The starting design was a 118-residue nanobody directed at a bacterial DUF4242 domain-containing protein. Every structure and binding effect described here was computed, and none was measured.

Target sequence: MPRYLIERNIPGASKLTSEDLCNISAKSNQVVAGLDRPYTWITSYVAGDKIYCVHEADSAETVYRHAREGGFPADLVSEIASEFGPQTARQTARV

Starting nanobody: QVKLEESGGGLVQAGGSLRLSCAASGSTLLITRMGWFRQAPGKEREFVADIWWTEGTTYYADSVKGRFTIYRDNYKNTVYLQMNSLKPEDTAVYYCNAISLKRYKQYWGQGTQVTVSS

Modelled complex:
Amino acid sequence: MPRYLIERNIPGASKLTSEDLCNISAKSNQVVAGLDRPYTWITSYVAGDKIYCVHEADSAETVYRHAREGGFPADLVSEIASEFGPQTARQTARV
Amino acid sequence: QVKLEESGGGLVQAGGSLRLSCAASGSTLLITRMGWFRQAPGKEREFVADIWWTEGTTYYADSVKGRFTIYRDNYKNTVYLQMNSLKPEDTAVYYCNAISLKRYKQYWGQGTQVTVSS
Repeated sequence: MPRYLIERNIPGASKLTSEDLCNISAKSNQVVAGLDRPYTWITSYVAGDKIYCVHEADSAETVYRHAREGGFPADLVSEIASEFGPQTARQTARV
Repeated sequence: QVKLEESGGGLVQAGGSLRLSCAASGSTLLITRMGWFRQAPGKEREFVADIWWTEGTTYYADSVKGRFTIYRDNYKNTVYLQMNSLKPEDTAVYYCNAISLKRYKQYWGQGTQVTVSS
């Protein structure tokens, strides 16, 4: 199932407290549970005035539906083509 | 906390126009969406229009598309609903709504009455 990177522009995002993030997370989980489609919220990062989320979903349309139902901006939704990191140098013969 | 104050409701003849305003005050940082809902007597509250704060994307109920326009003031936490070509079916109490990520809360105004006479 595809994974999506969602960029959310939220002025003041880095001022969100742990209590705020707890409440946001509860709402996101509620929205996920109410979707009639396969959906997994994997992780989110708050950085500057943005939140970047990684979701697993059957389509980008379902990601936008989650965003609309939760009141979360979804300024850019991109399908993740690949992931790599320090261990990738050891895993590939193509280098 | 966020406080929402609506204004601009009233009585108007069919085919006429009204502009509703909703001013947000208080802790307005982290508002992501503001919009309008309406409730006619004996009916459930229904979505009318909203605007997403950073990107400015707007959404409308099918019943109002082409007649209503939602927009915001770039320098104020105020949204407007321009209602044109009003019909008796648009008669309702119109409620402003906002979503804030601060403690994840929805806020509602007190409502403003719009009455469209035939």

Numbering runs sequentially along each chain, not by an antibody scheme. In CDR3, L101 and Y104 shared a hydrophobic patch around target I24 and F72, while K102 and R103 formed salt bridges with target D20 and E19, respectively. CDR2 surrounded target R68 with D50, W52 and Y59. In CDR1, L30 lay against target G12 and L16, and T32 hydrogen-bonded to the target backbone at G71.

## Mutant 1

T32W+W52Y made predicted affinity much lower. T32 and W52 had both rested on the target loop spanning G71 to P73, and the mutant could not be placed reliably. Tryptophan may have been too bulky for the threonine's site, but this pair alone could not separate the edits.

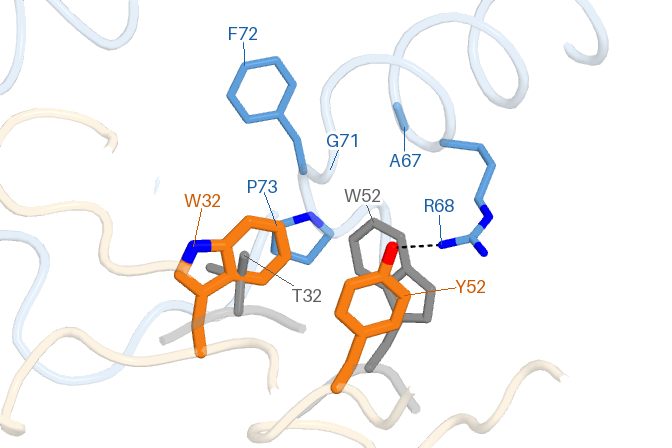
T32W+W52Y near target R68 and G71 to P73, with old side chains gray, new ones orange and target residues blue. These views use one predicted model apiece and draw its polar contacts as dashes; a bond that most other predictions lack is treated as absent in the text.

## Mutant 2

Predicted affinity was lower with L30G. Glycine kept no stable contact where leucine had covered target G12 and L16, suggesting that this surface rewards a nonpolar side chain. Binder R103 also lost its salt bridge to target E19.

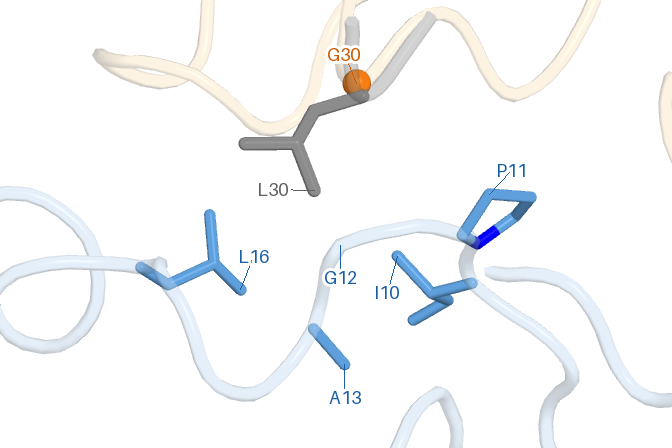
L30G beside target G12 and L16.

## Mutant 3

Y59R gave far lower predicted affinity. Tyrosine had leaned against target R68, and no dependable binding mode emerged with arginine. Repulsion between the two positive side chains is a plausible cause.

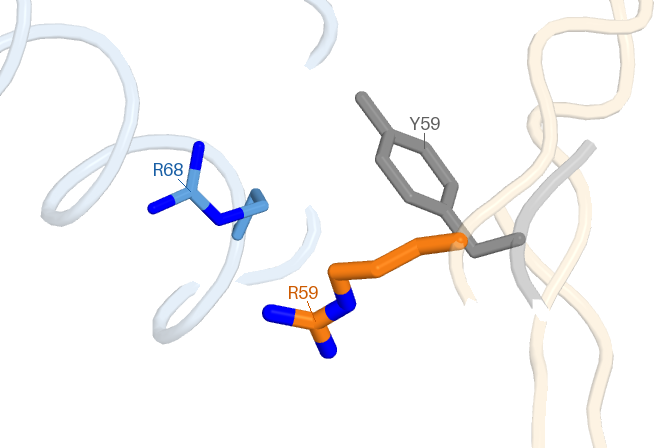
Y59R next to target R68.

## Mutant 4

With L29M+Y104E, predicted affinity was much lower, and the complex was uncertain. L29 had touched only target G12, whereas Y104 had contacted target N23, I24, K27, G70 and F72 and hydrogen-bonded to the G70 backbone. Putting a carboxylate on that partly hydrophobic surface seems the likelier problem, although it was not tested alone.

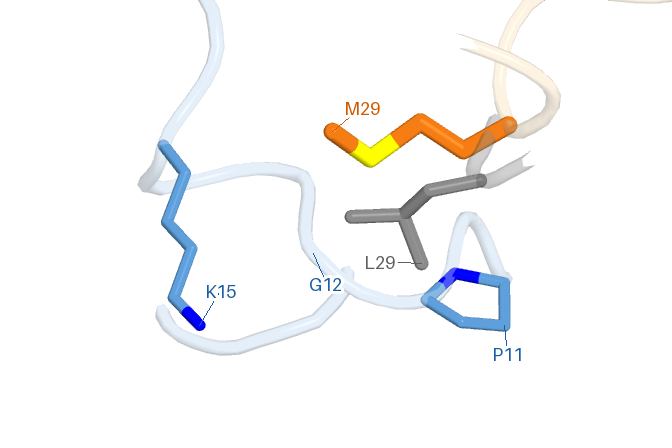
L29M near target P11, G12 and K15.

## Mutant 5

Y59E left predicted affinity about the same and was not kept. Glutamate stayed against target R68 and added a salt bridge to it. The cost of stripping water from the charges, or of losing the ring, may have offset that attraction.

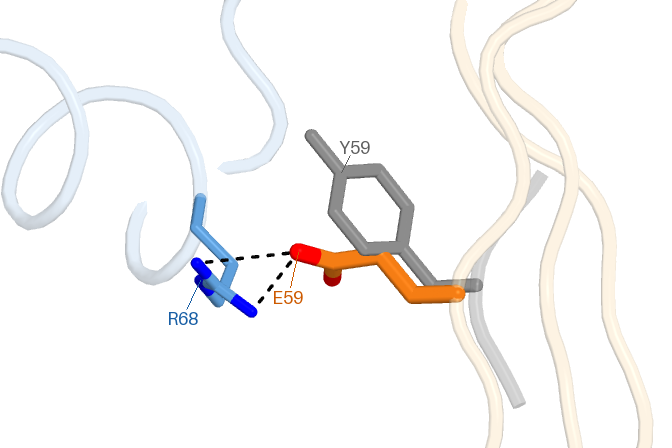
Y59E next to target R68.

## Mutant 6

L30S sent predicted affinity far lower. With a small polar side chain replacing the leucine on target G12 and L16, the nanobody had no well-defined placement. This fits a need for nonpolar cover, though the contacts do not explain why serine fared worse than glycine.

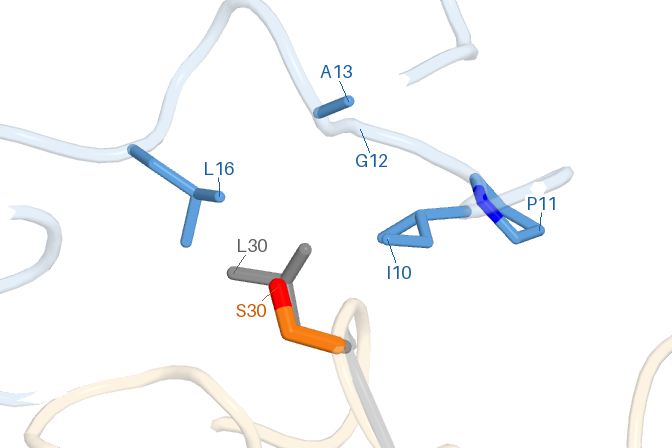
L30S beside target G12 and L16.

## Mutant 7

Predicted affinity was much lower for L101Y+Y104F, which yielded no trustworthy arrangement. L101 had fitted among target I10, I24 and F72, where tyrosine may be too large. Phenylalanine also lacks the hydroxyl with which Y104 bonded to the target's G70 backbone, so either edit could have been responsible.

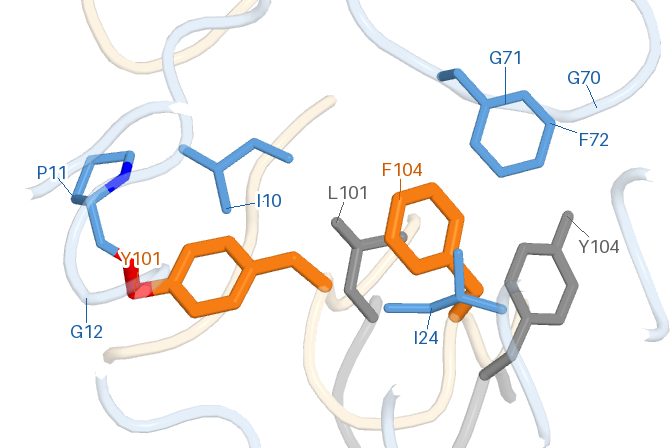
L101Y+Y104F among target I10, I24, G70 and F72.

## Mutant 8

L101R resulted in far lower predicted affinity. Its new contacts could not be established, but a long, charged side chain is probably a poor match for target I10, I24 and F72, the hydrophobic partners of the leucine.

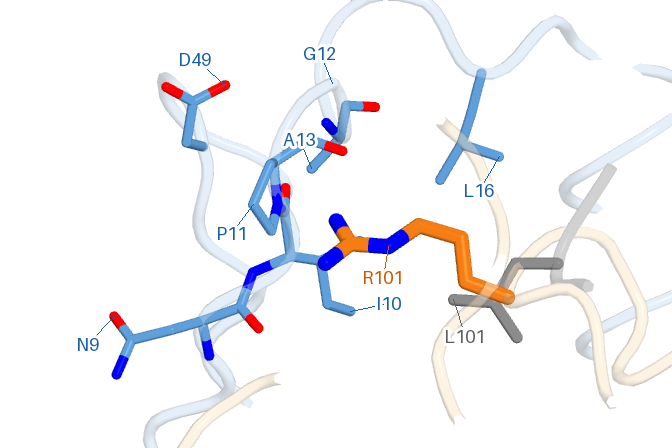
L101R laid onto the earlier design's pose, near target I10, G12 and L16.

## Mutant 9

L30F+K102R gave higher predicted affinity and became the running best. Phenylalanine retained leucine's contacts with target G12 and L16 and also reached I10 and K15. Arginine preserved lysine's packing and salt bridge with target D20. The ring's wider footprint is a reasonable explanation, but neither edit was isolated.

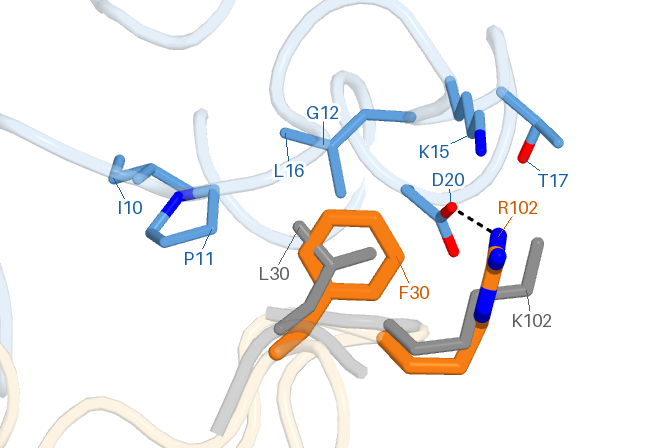
L30F+K102R with target I10, G12, K15, L16 and D20.

## Mutant 10

With L101M, predicted affinity was lower than for the running best. Methionine met the same target residues, I10, I24 and F72, but binder F30 lost touch with target I10 and K15. Leucine's branched shape may support the neighboring packing better than a flexible chain does.

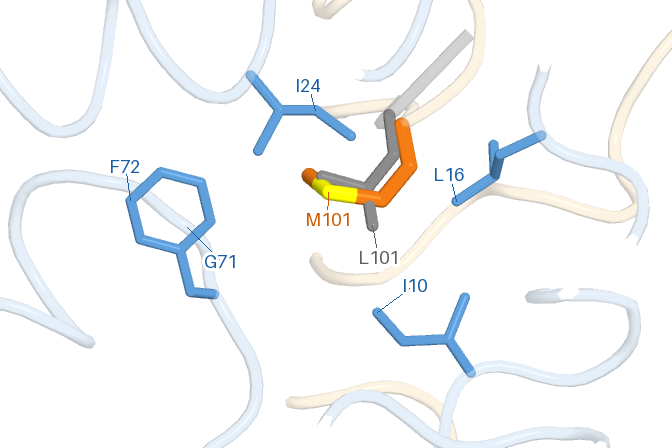
L101M among target I10, I24 and F72.

## Mutant 11

L29P+R33G left predicted affinity much lower. L29 had only grazed target P11, as R33 had target R68, and neither replacement held a contact. Binder D50 lost its salt bridge to target R68 and binder F30 left target I10, although binder E55 gained a hydrogen bond to target N9. Proline restricts a backbone and glycine loosens it, so CDR1 may have changed shape.

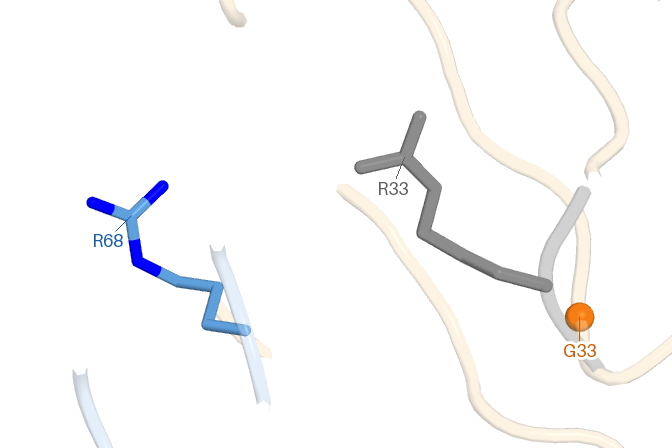
R33G near target R68.

## Mutant 12

For I99V+Y104K, predicted affinity was far lower, with no reliable bound structure. I99 had rested on target G71, and valine is a carbon shorter. Lysine was the more drastic edit, removing the ring from target I24 and F72 and possibly bringing positive charge near target K27, though its share of the loss is unknown.

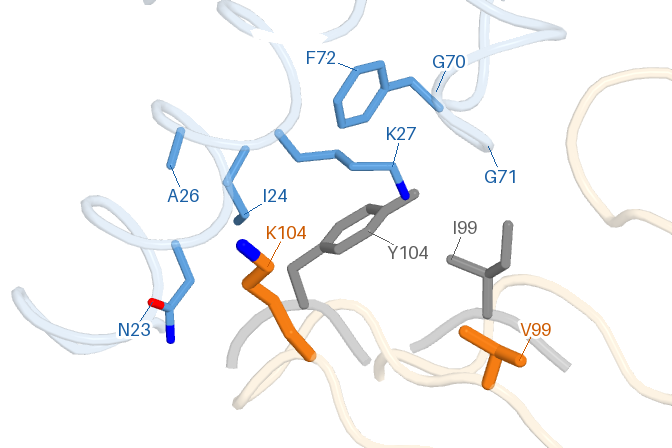
I99V+Y104K near target I24, K27, G71 and F72.

## Mutant 13

F30W made predicted affinity much lower. Tryptophan kept target G12, K15 and L16 but lost I10, while binder L29 settled against target P11. The larger ring may fit less well, although such modest contact changes do not account for the size of the drop.

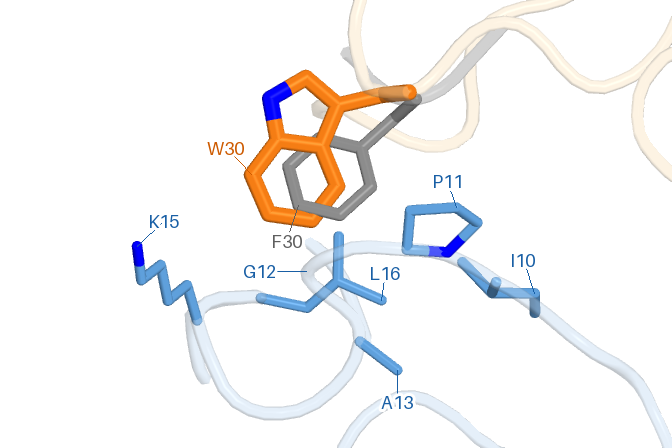
F30W beside target I10, G12, K15 and L16.

## Mutant 14

Predicted affinity was higher with W52Y alone, and the edit joined the running best. Tyrosine kept target R68, F72 and P73 while giving up G71. Binder E55 gained a hydrogen bond to target N9, and binder F30 lost target I10. A smaller ring bearing a hydroxyl may suit this partly polar site. The result also points to T32W as the trouble in mutant 1, although the background differed.

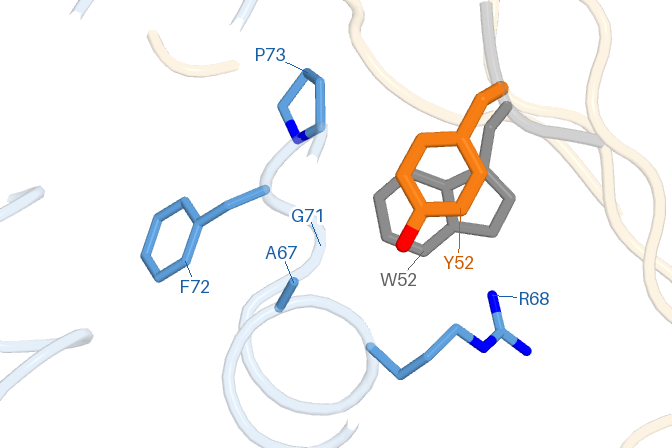
W52Y with target A67, R68 and G71 to P73.

## Mutant 15

Y52V+R103H produced far lower predicted affinity. Valine merely brushed target P73, where tyrosine had also covered target R68 and F72. Histidine stayed against target E19 and kept a backbone hydrogen bond to D20, adding one to N23, but the salt bridge was gone. Binder E55 and Y104 also lost their links to target N9 and I24, respectively. Both edits may have contributed.

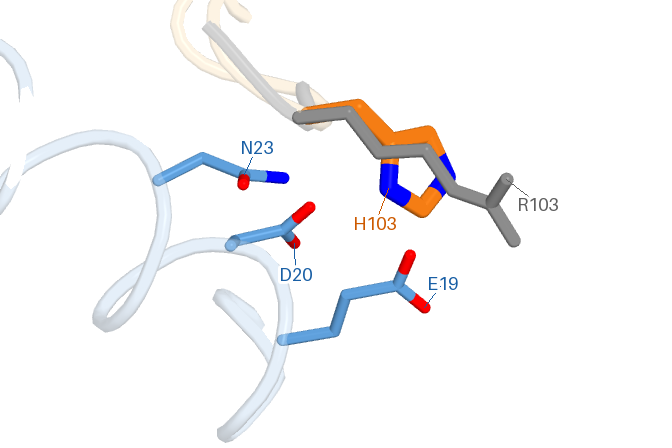
R103H beside target E19, D20 and N23.

## Mutant 16

After R103Y+Y104R, predicted affinity was much lower and the nanobody's position was unresolved. The swap took away the positive charge paired with target E19 and the ring lying on target I24 and F72. The loop's composition was unchanged, suggesting that each group must face its own partner.

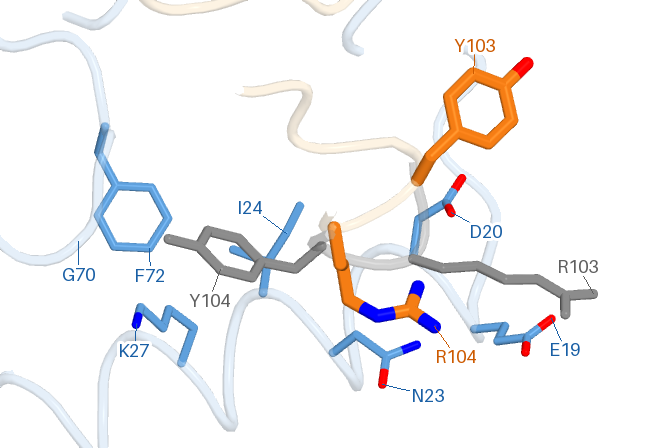
R103Y+Y104R near target E19, I24, K27 and F72.

## Mutant 17

Predicted affinity was essentially unchanged by F30Y+T54L, so neither edit was carried forward. Tyrosine added a hydrogen bond to the target's G12 backbone but lost target K15. Leucine sat against target N9 and P11, which threonine had only skimmed in the running best, while binder E55 lost its hydrogen bond to target N9 and its packing on D75. Gains and losses may have cancelled.

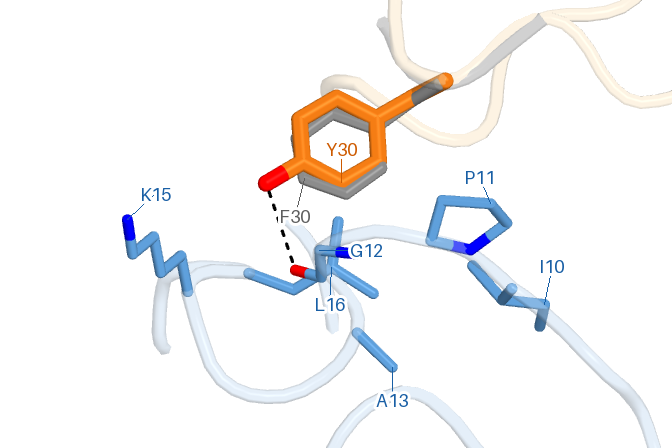
F30Y beside target G12, K15 and L16.

## Mutant 18

T28I+Q106E moved predicted affinity higher, and both edits entered the running best. Neither position held a consistent contact with the target before or after, so the contacts do not explain the gain. An indirect effect on loop shape or overall charge is possible.

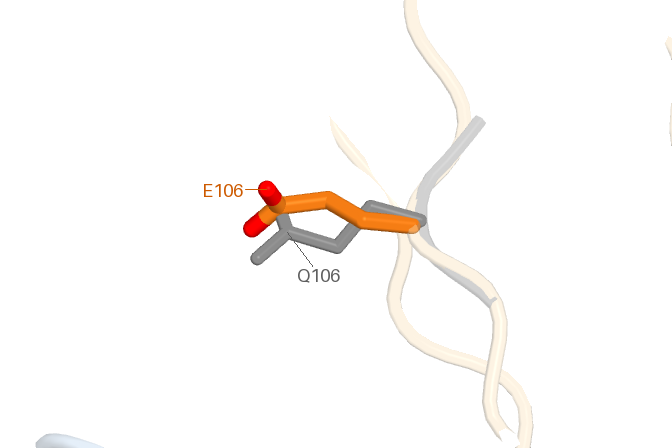
Q106E, with no target residue close enough to be drawn.

## Mutant 19

T32S+R103I had lower predicted affinity. Serine preserved threonine's hydrogen bond to the target's G71 backbone and its contact with P73. Isoleucine lay against target E19 and N23 and kept the backbone hydrogen bond to D20, but could not form arginine's salt bridge. That loss is a likely contributor, though the edits were not separated and binder Y52 also slipped off target R68.

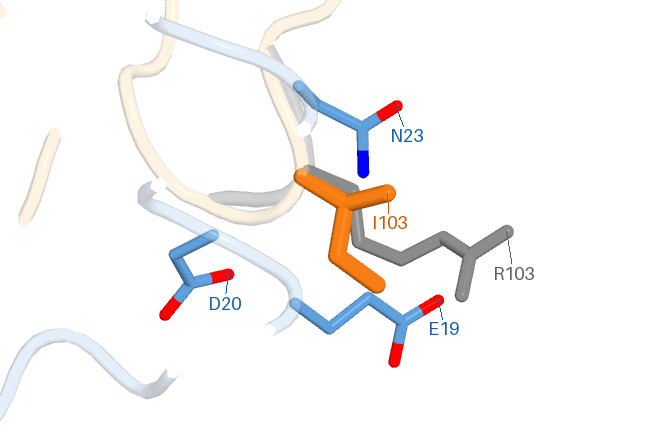
R103I beside target E19, D20 and N23.

## The final design and what the target wants

The best design was mutant 18, carrying T28I+L30F+W52Y+K102R+Q106E. Its predicted affinity was far higher than that of the starting design, and its interface was modelled with confidence.

Final nanobody: QVKLEESGGGLVQAGGSLRLSCAASGSILFITRMGWFRQAPGKEREFVADIYWTEGTTYYADSVKGRFTIYRDNYKNTVYLQMNSLKPEDTAVYYCNAISLRRYKEYWGQGTQVTVSS

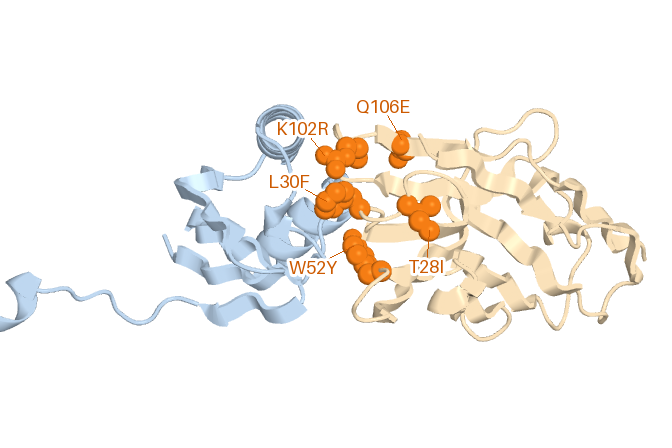
The whole final complex, with the target pale blue, the binder pale orange and side chains that differ from the start as orange spheres.

The predictions favor a CDR3 that covers the target's hydrophobic patch, with leucine at 101 against target I10, I24 and F72, and tyrosine at 104 also bonding to the target's G70 backbone. Even methionine fell short at 101, and every mutant replacing Y104 fared badly, though each carried a second edit. Positive side chains at binder 102 and 103 complement target D20 and E19.

Around target R68, the favored arrangement has a salt bridge from binder D50 and tyrosine at binder 52, which in the final model hydrogen-bonded to target R68 and the A67 backbone. Binder 59 accepts tyrosine or glutamate. In CDR1, the predictions favor a single aromatic ring at 30 over target G12 and L16, and a small hydroxyl-bearing residue at 32 for the target's G71 backbone.

They argue against arginine at binder 59 or 101 and against glycine, serine or tryptophan at 30. On the weaker evidence of paired edits, they also discourage bulk at 32, valine at 52, charge at 104, loss of arginine at 103, and proline at 29 combined with glycine at 33.